The target is an AraC family transcriptional regulator from Sphingomonadales.

Target sequence: MGEQVLLASGHEPPRELLRRSLAEALLRIAAEECGQPARQHGDRLVTRFQALVEAHCRRERRLAFYAQGLCCTERTLTRRVGEALGVSPMDYLHQRLAVEATRLLRFTNASCADVADELSFEDPSYFSRWYRRMTGRRPSTISGRQRAGRGSS

Starting minibinder, 94 residues: SVEDVEAMERRIYNRTMRVIKRALKAAKKGGDKDLAKLLKASIKELRAIRRNFLKAARKTKANGGKGVSRLRAKMLGAHFKFLMTLAIKILALP

Predicted structure:
């Protein structure tokens, strides 16, 4: 009991643990609070879209997949998500996927290619360009496995 | 109603702020200066998001409650974007 408190307060917990725990807490708030629109006035299509993204974002990036699962056109989905959430469905999906990619790169031993494969990017080079566009960072600068030693000698 | 949206926003704001402030205290105690700096800036940003929401809520009340669905959507979108962006920034710290 006291040892666990001392580790949290008296030992410097790994910076990675605090950062990861905080990021997880923020993501949980986003999922729990921002994914539950007002019951009387919520857009049920948008709520279902958010749920589908949570379930499928690692395997599916195509807007058509989500529109088909919601029995609507891509145009309708884009309009409803924009009206309800102020973002496009693709922006919403890509932000969620960027969080997943960053988590895998930072907190596992997975290579950049492994992460690309896990997230169903057929081309690791495309994954790297996409990741940089989303985060401003190359995957190699985030990955603990790949971050070390390239130019440091 | 606008009051329902306000209660929803208050719940999200208070929960988010509590988590951030607790983490800021831990970051300072643990000597994580990069995280502490990011969280201090994030607190200011979250307060600005609330100020903008409260202004929009007053305007919506003044307009007889017209546009409450848009108010709710803008509120949820702003908090969602803030939360996702902050999580990414934390995980990407050097």
């Amino acid at each position: 009991m006291g040892e666990q408190v001392l580790l949290a307060s008296g030992h410097e917990p790994p910076r990675e643990l605090l950062r990861r725990s905080l990021a997880e807490a923020l993501l949980r708030i986003a999922a729990e609070e921002c994914g539950q629109p007002a019951r009387q006035h919520g857009d049920r299509l948008v709520t279902r879209f958010q749920a589908l993204v949570e379930a499928h974002c690692r395997r599916e990036r195509r807007l058509a997949f989500y529109a088909q699962g919601l029995c609507c056109t891509e145009r309708t989905l884009t309009r409803r998500v924009g009206e309800a959430l102020g973002v496009s469905p693709m922006d919403y999906l890509h932000q969620r996927l960027a969080v997943e990619a960053t988590r895998l790169l930072r907190f596992t031993n997975a290579s950049c290619a492994d992460v690309a494969d896990e997230l169903s990017f057929e081309d690791p080079s495309y994954f790297s360009r996409w990741y940089r566009r989303m985060t401003g960072r190359r995957p190699s600068t985030i990955s603990g496995r790949q971050r070390a030693g390239r130019g440091s000698s | 109603s606008v009051e329902d949206v306000e209660a929803m926003e208050r719940r999200i704001y208070n929960r988010t702020m509590r988590v951030i402030k607790r983490a800021l205290k831990a970051a300072k105690k643990g000597g994580d200066k990069d995280l502490a700096k990011l969280l201090k800036a994030s607190i200011k940003e979250l307060r600005a998001i609330r100020r903008n929401f409260l202004k929009a809520a007053r305007k919506t009340k003044a307009n007889g409650g017209k546009g409450v669905s848009r108010l709710r959507a803008k509120m949820l979108g702003a908090h969602f974007k803030f939360l996702m962006t902050l999580a990414i920034k934390i995980l990407a710290l050097p």

Every structure here is computed, and every outcome is inferred from those models without any measurement.

The site is mostly helical. Binder helix 1 runs along target L18, L22, I29 and E33, while helix 2 touches target L18 and L22. Helix 3 covers a largely nonpolar surface including target L26, L27, A30 and V99, and the binder's tail meets target R19.

## Step 1: V19F, D34E, G77L, L83Q

Together, V19F, D34E, G77L and L83Q come out level with the starting design. On helix 1, F19 keeps valine's contact with target I29 and adds target E3, L22, A25 and L26. On helix 3, L77 reaches target V87, while Q83 trades packing against target L26 and I29 for a hydrogen bond to the target A30 backbone. Binder position 34 still only grazes target R19. Gains and losses may cancel, and the start remains the parent, the design on which the next step builds.

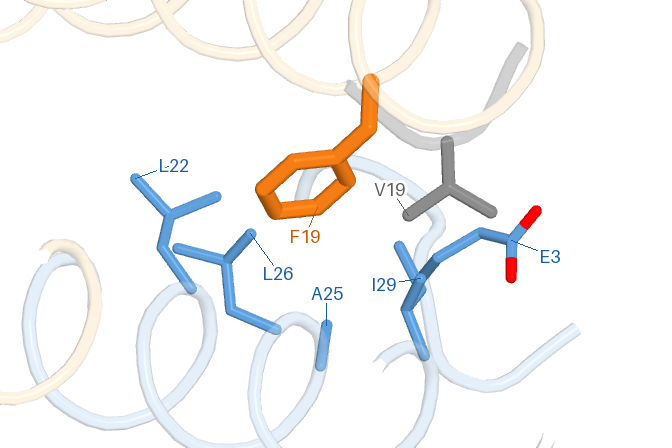
V19F near target L22, A25, L26 and I29, with the old side chain gray, the new one orange and target residues blue. These views use one predicted model apiece and draw its polar contacts as dashes; only those that persist from model to model count as bonds in the text.

## Step 2: T16I

T16I makes no appreciable difference in the prediction. Threonine on helix 1 only brushes target L26 and I29, whereas isoleucine rests against I29. The nonpolar match is reasonable but apparently adds little, and the parent stays.

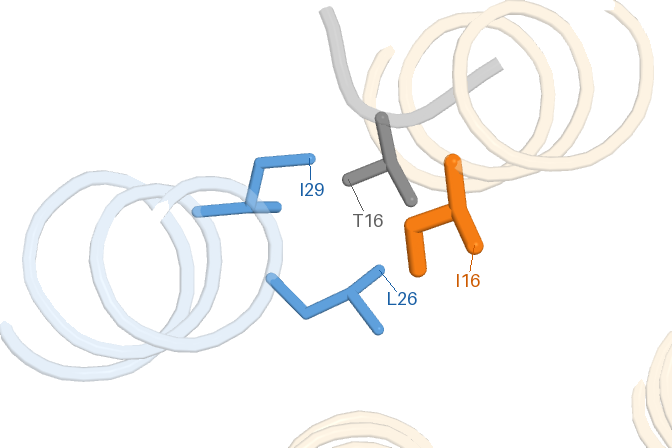
T16I beside target L26 and I29.

## Step 3: L83A, I90T

The helix 3 pair L83A and I90T comes out ahead and becomes the parent. A83 keeps target L26 but gives up I29 and A30, and T90 touches target R19 and L22 as isoleucine did. Nearby, binder M84 gains target A30 and binder A87 gains target L26. Smaller side chains may let the helix settle more closely, though neither substitution is tested alone.

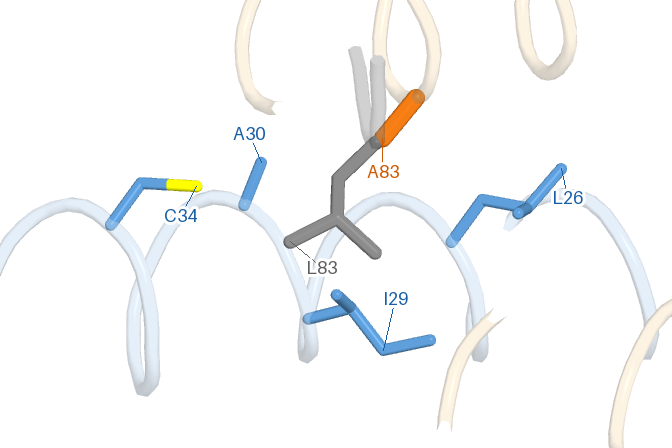
L83A with target L26, I29, A30 and C34.

## Step 4: I88M

With I88M, the design falls behind the parent. Isoleucine on helix 3 contacts target A98, V99 and T135, and methionine retains only T135. A compact, branched side chain seems to fill this spot better than a long, flexible one, so I88 stays.

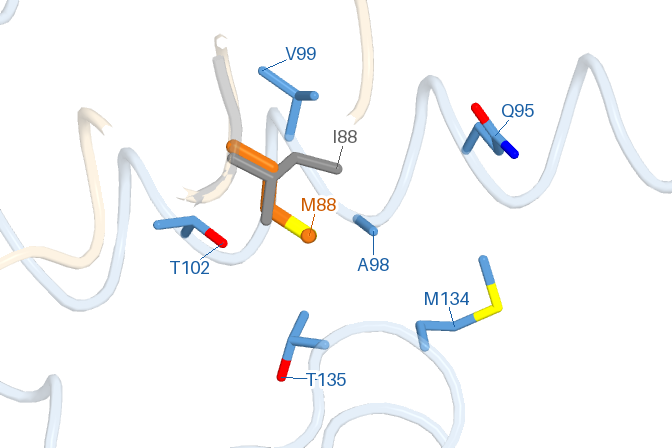
I88M among target A98, V99, T102 and T135.

## Step 5: R11A, R22K, G30Q, K81Y

R11A, R22K, G30Q and K81Y come out behind and are dropped. On helix 1, A11 loses arginine's salt bridge to target E33, Q30 picks up target P14 and L18, and position 22 stays out of contact. On helix 3, Y81 keeps target V87 and adds Q95. The lost charge pair may outweigh the added packing, but the effects cannot be separated.

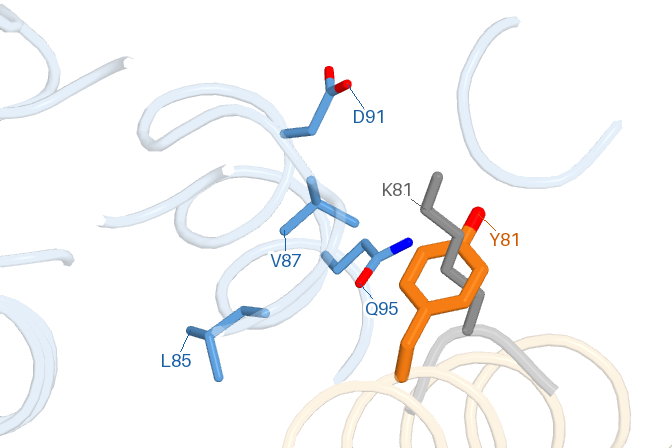
K81Y near target L85, V87, D91 and Q95.

## Step 6: R22K

Alone, R22K ties with the parent and is not kept. Neither basic side chain makes lasting contact with the target, which suggests that the setback in step 5 involves the other substitutions.

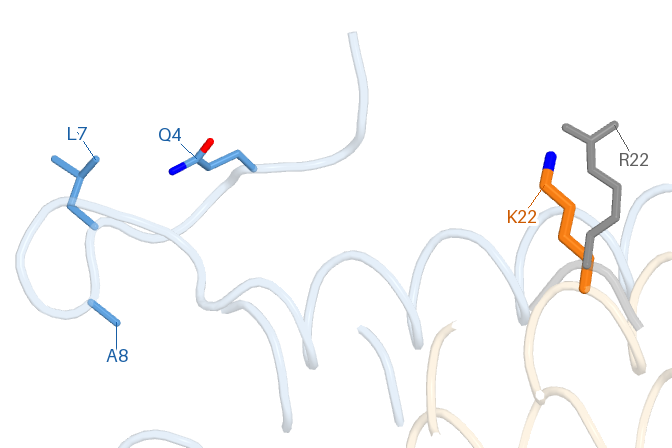
R22K with target Q4, L7 and A8.

## Step 7: V19F, R22S, A26I, L35W

The prediction puts V19F, R22S, A26I and L35W behind the parent. Binder F19 adds target L22 and L26, and W35 on helix 2 extends from target L18 to R19 and L22. However, binder I26 only skims target L18, where alanine packed, and binder A23 and L39 both lose target L22. Binder S22 remains unengaged. The added bulk may displace existing packing, and the set is discarded.

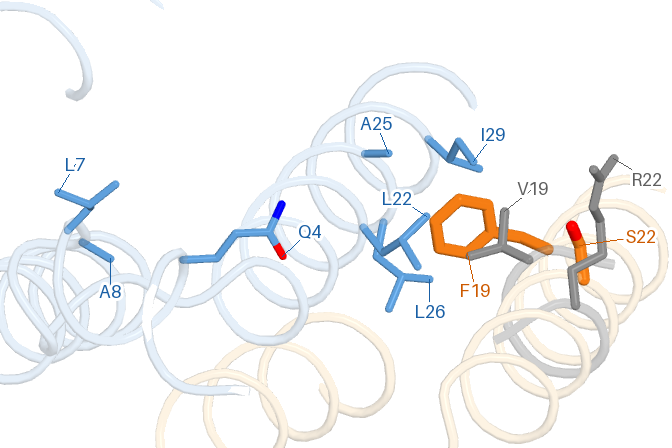
V19F and R22S with target Q4, L7, L22, A25, L26 and I29.

## Step 8: M84F

M84F moves ahead in the prediction and is carried forward. Methionine on helix 3 lies against target L27, A30, Q95 and R96. Phenylalanine keeps L27 and switches to target A98, V99 and T135, a mostly nonpolar pocket that a rigid ring plausibly fills better. Binder I88 also changes partners, leaving target V99 and gaining T102 and R137.

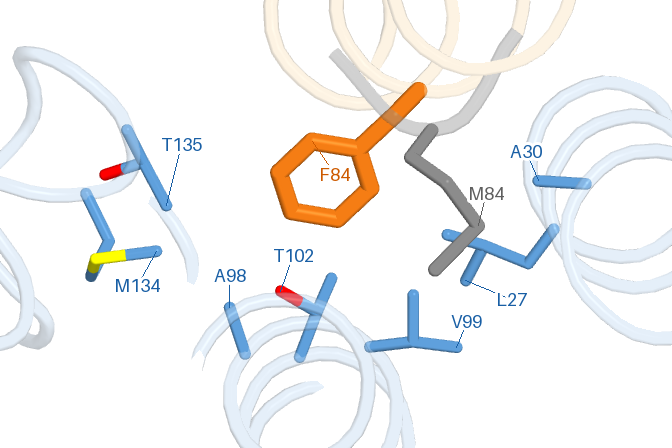
M84F among target L27, A30, A98, V99 and T135.

## Step 9: D4E

D4E leaves the design level, so the parent stands. Neither acid engages the target from this early turn of helix 1. Backbone hydrogen bonds appear between the distant binder tail and target R15 and R19, without evident benefit.

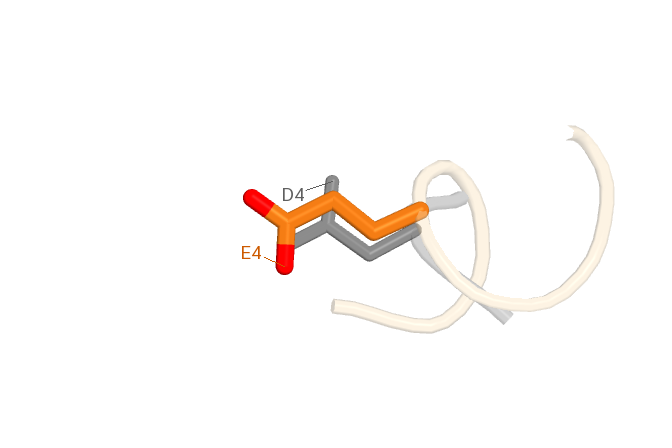
D4E, with no target residue near enough to draw.

## Step 10: F84Y

F84Y comes out far behind, and F84 stays. Tyrosine touches the same target L27, A98, V99 and T135, so the contacts alone do not explain the drop. A likely cause is the added hydroxyl, which is costly to bury without room or a hydrogen-bond partner.

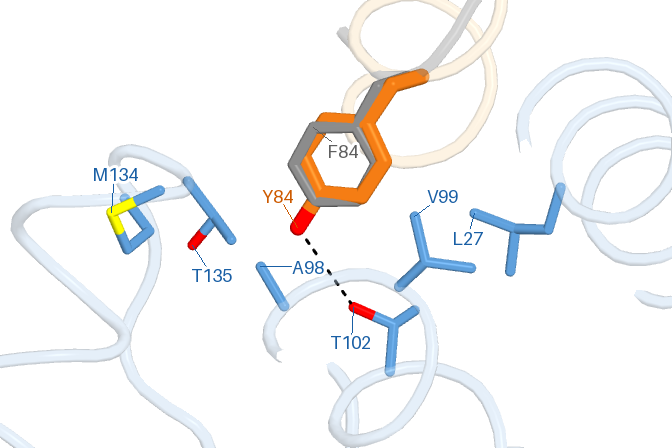
F84Y among target L27, A98, V99 and T135.

## Step 11: T16I, D32E, L76Y, P94D

T16I, D32E, L76Y and P94D together pull ahead, giving a new parent. On helix 3, leucine 76 hardly reaches target E33 and P37, whereas tyrosine lies against target C34, Q36 and P37. Binder I16 again meets target I29, and loop residue E32 preserves the salt bridge to target R19. Binder D94 keeps a backbone hydrogen bond with target R19 and adds one with target R15, placing an acid near positive charges. The tyrosine and the tail are plausible contributors, but neither is isolated.

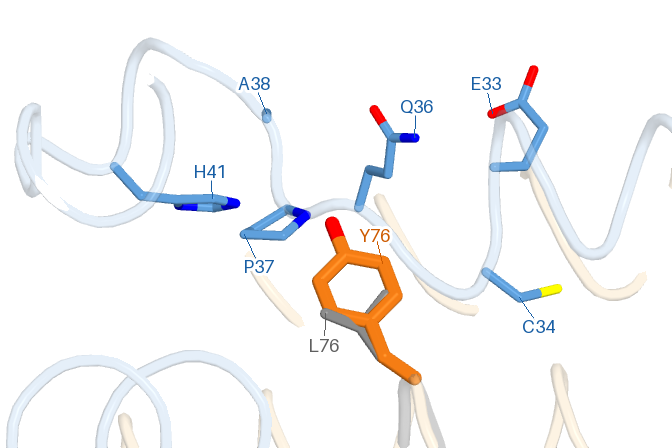
L76Y beside target E33, C34, Q36, P37 and H41.

## Step 12: A83V, F84V, A92I, L93F

Combining A83V, F84V, A92I and L93F leaves the design far behind the parent. Binder V84 touches only target Q95, losing the whole pocket that the ring occupied. Binder V83 presses on target L26, binder I92 adds target I142, and tail residue F93 loses packing with target R19 and a backbone hydrogen bond with target R147. The emptied pocket is a likely cause, although the others may contribute. None is kept.

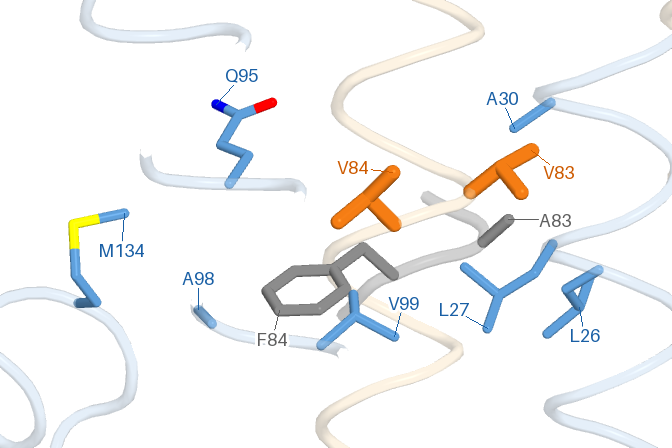
F84V and A83V with target L26, L27, Q95, A98 and V99.

## Step 13: I12M, E32I, H79D, I88V

I12M, E32I, H79D and I88V land far behind and are dropped. The variant cannot be placed reliably on the target, so its contacts are unknown. In the parent, I12 meets target E33, E32 pairs with target R19, H79 grazes target C34, and I88 sits against target T102, T135 and R137. Removing the loop's charge and shortening residue 88 could both hurt.

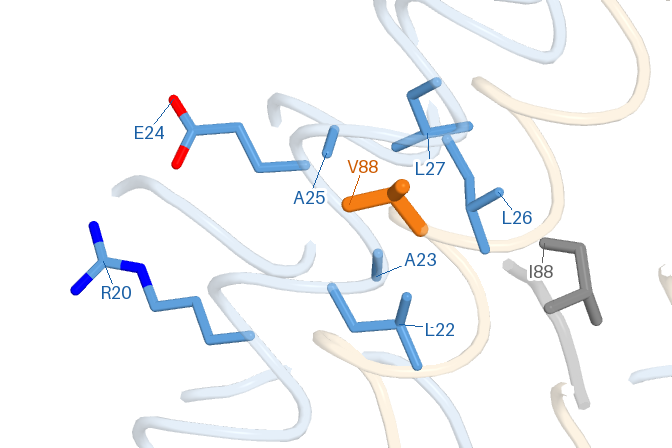
I88V, with the variant laid onto the parent's pose, shown with target L22, A23, L26 and L27.

## Step 14: K29A

K29A falls far behind in the prediction, and the parent keeps its lysine. Neither residue makes stable target contact from this helix 1 position. Binder F80 loses target Q95 and V99, and binder A73 loses target L85, but the local contacts do not explain why.

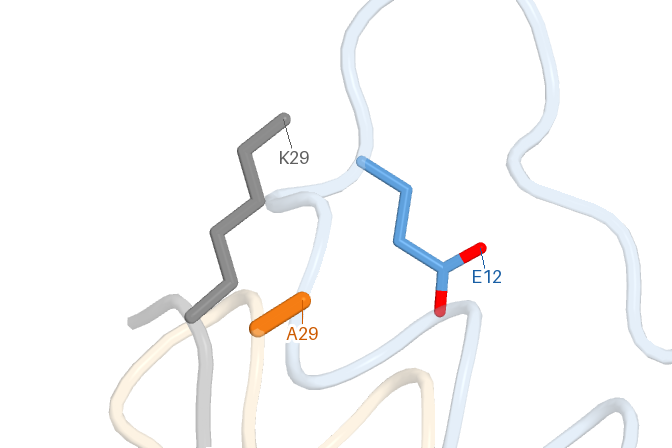
K29A near target E12.

## Step 15: I16M, A26L, A87Q, L93V

The set I16M, A26L, A87Q and L93V comes out far behind and is not adopted. On helix 1, M16 adds target L26 and A30, and L26 adds target E12 and P13. On helix 3, Q87 hydrogen-bonds to the target A23 backbone and exchanges target L26 for V99, while tail residue V93 loses target R147. The pose shifts, and binder F80 leaves target Q95 and V99. Larger residues in place of close-fitting alanines may push the binder out of position.

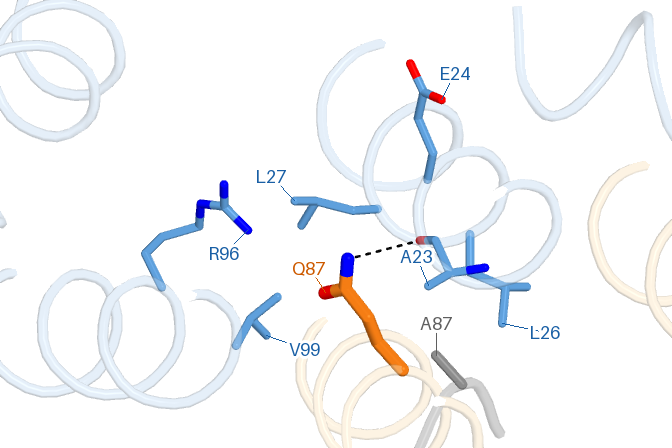
A87Q among target A23, L26, L27 and V99.

## The resulting design

The best design is the parent from step 11, carrying T16I, D32E, L76Y, L83A, M84F, I90T and P94D. It comes out far ahead of the start, with a confidently predicted interface.

Final sequence: SVEDVEAMERRIYNRIMRVIKRALKAAKKGGEKDLAKLLKASIKELRAIRRNFLKAARKTKANGGKGVSRLRAKMYGAHFKFAFTLAIKTLALD

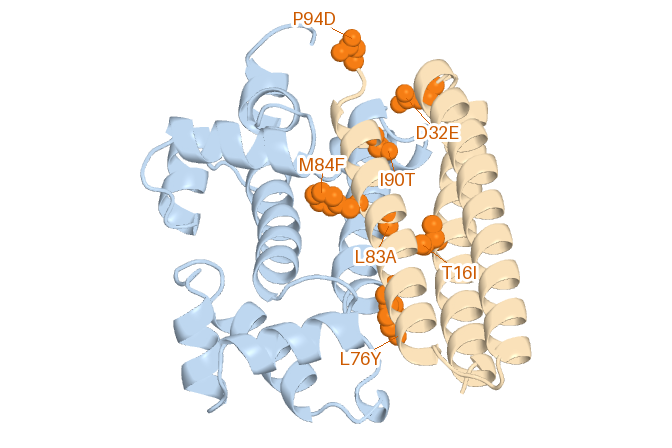
The final complex, with the target pale blue, the binder pale orange and side chains that differ from the start as orange spheres.

The predictions favor an interface carried by binder helix 3. The clearest preference is phenylalanine at 84, against target L27, A98, V99 and T135, with isoleucine at 88 beside it. Binder F80, L86 and L91 extend the nonpolar face. Small residues at 83, 87 and 90 and tyrosine at 76 also appear suitable, though that evidence comes from grouped substitutions.

Around this core, the favored design sets modest aliphatic side chains from helices 1 and 2 against target L18, L22, A25 and I29. It offers arginine to target E33, and an acid at 32 and the tail backbone to target R15 and R19.

The predictions disfavor tyrosine at binder position 84, methionine at 88 and alanine at 29. Less certainly, they also argue against shrinking residue 84 or adding bulk at 26 and 87.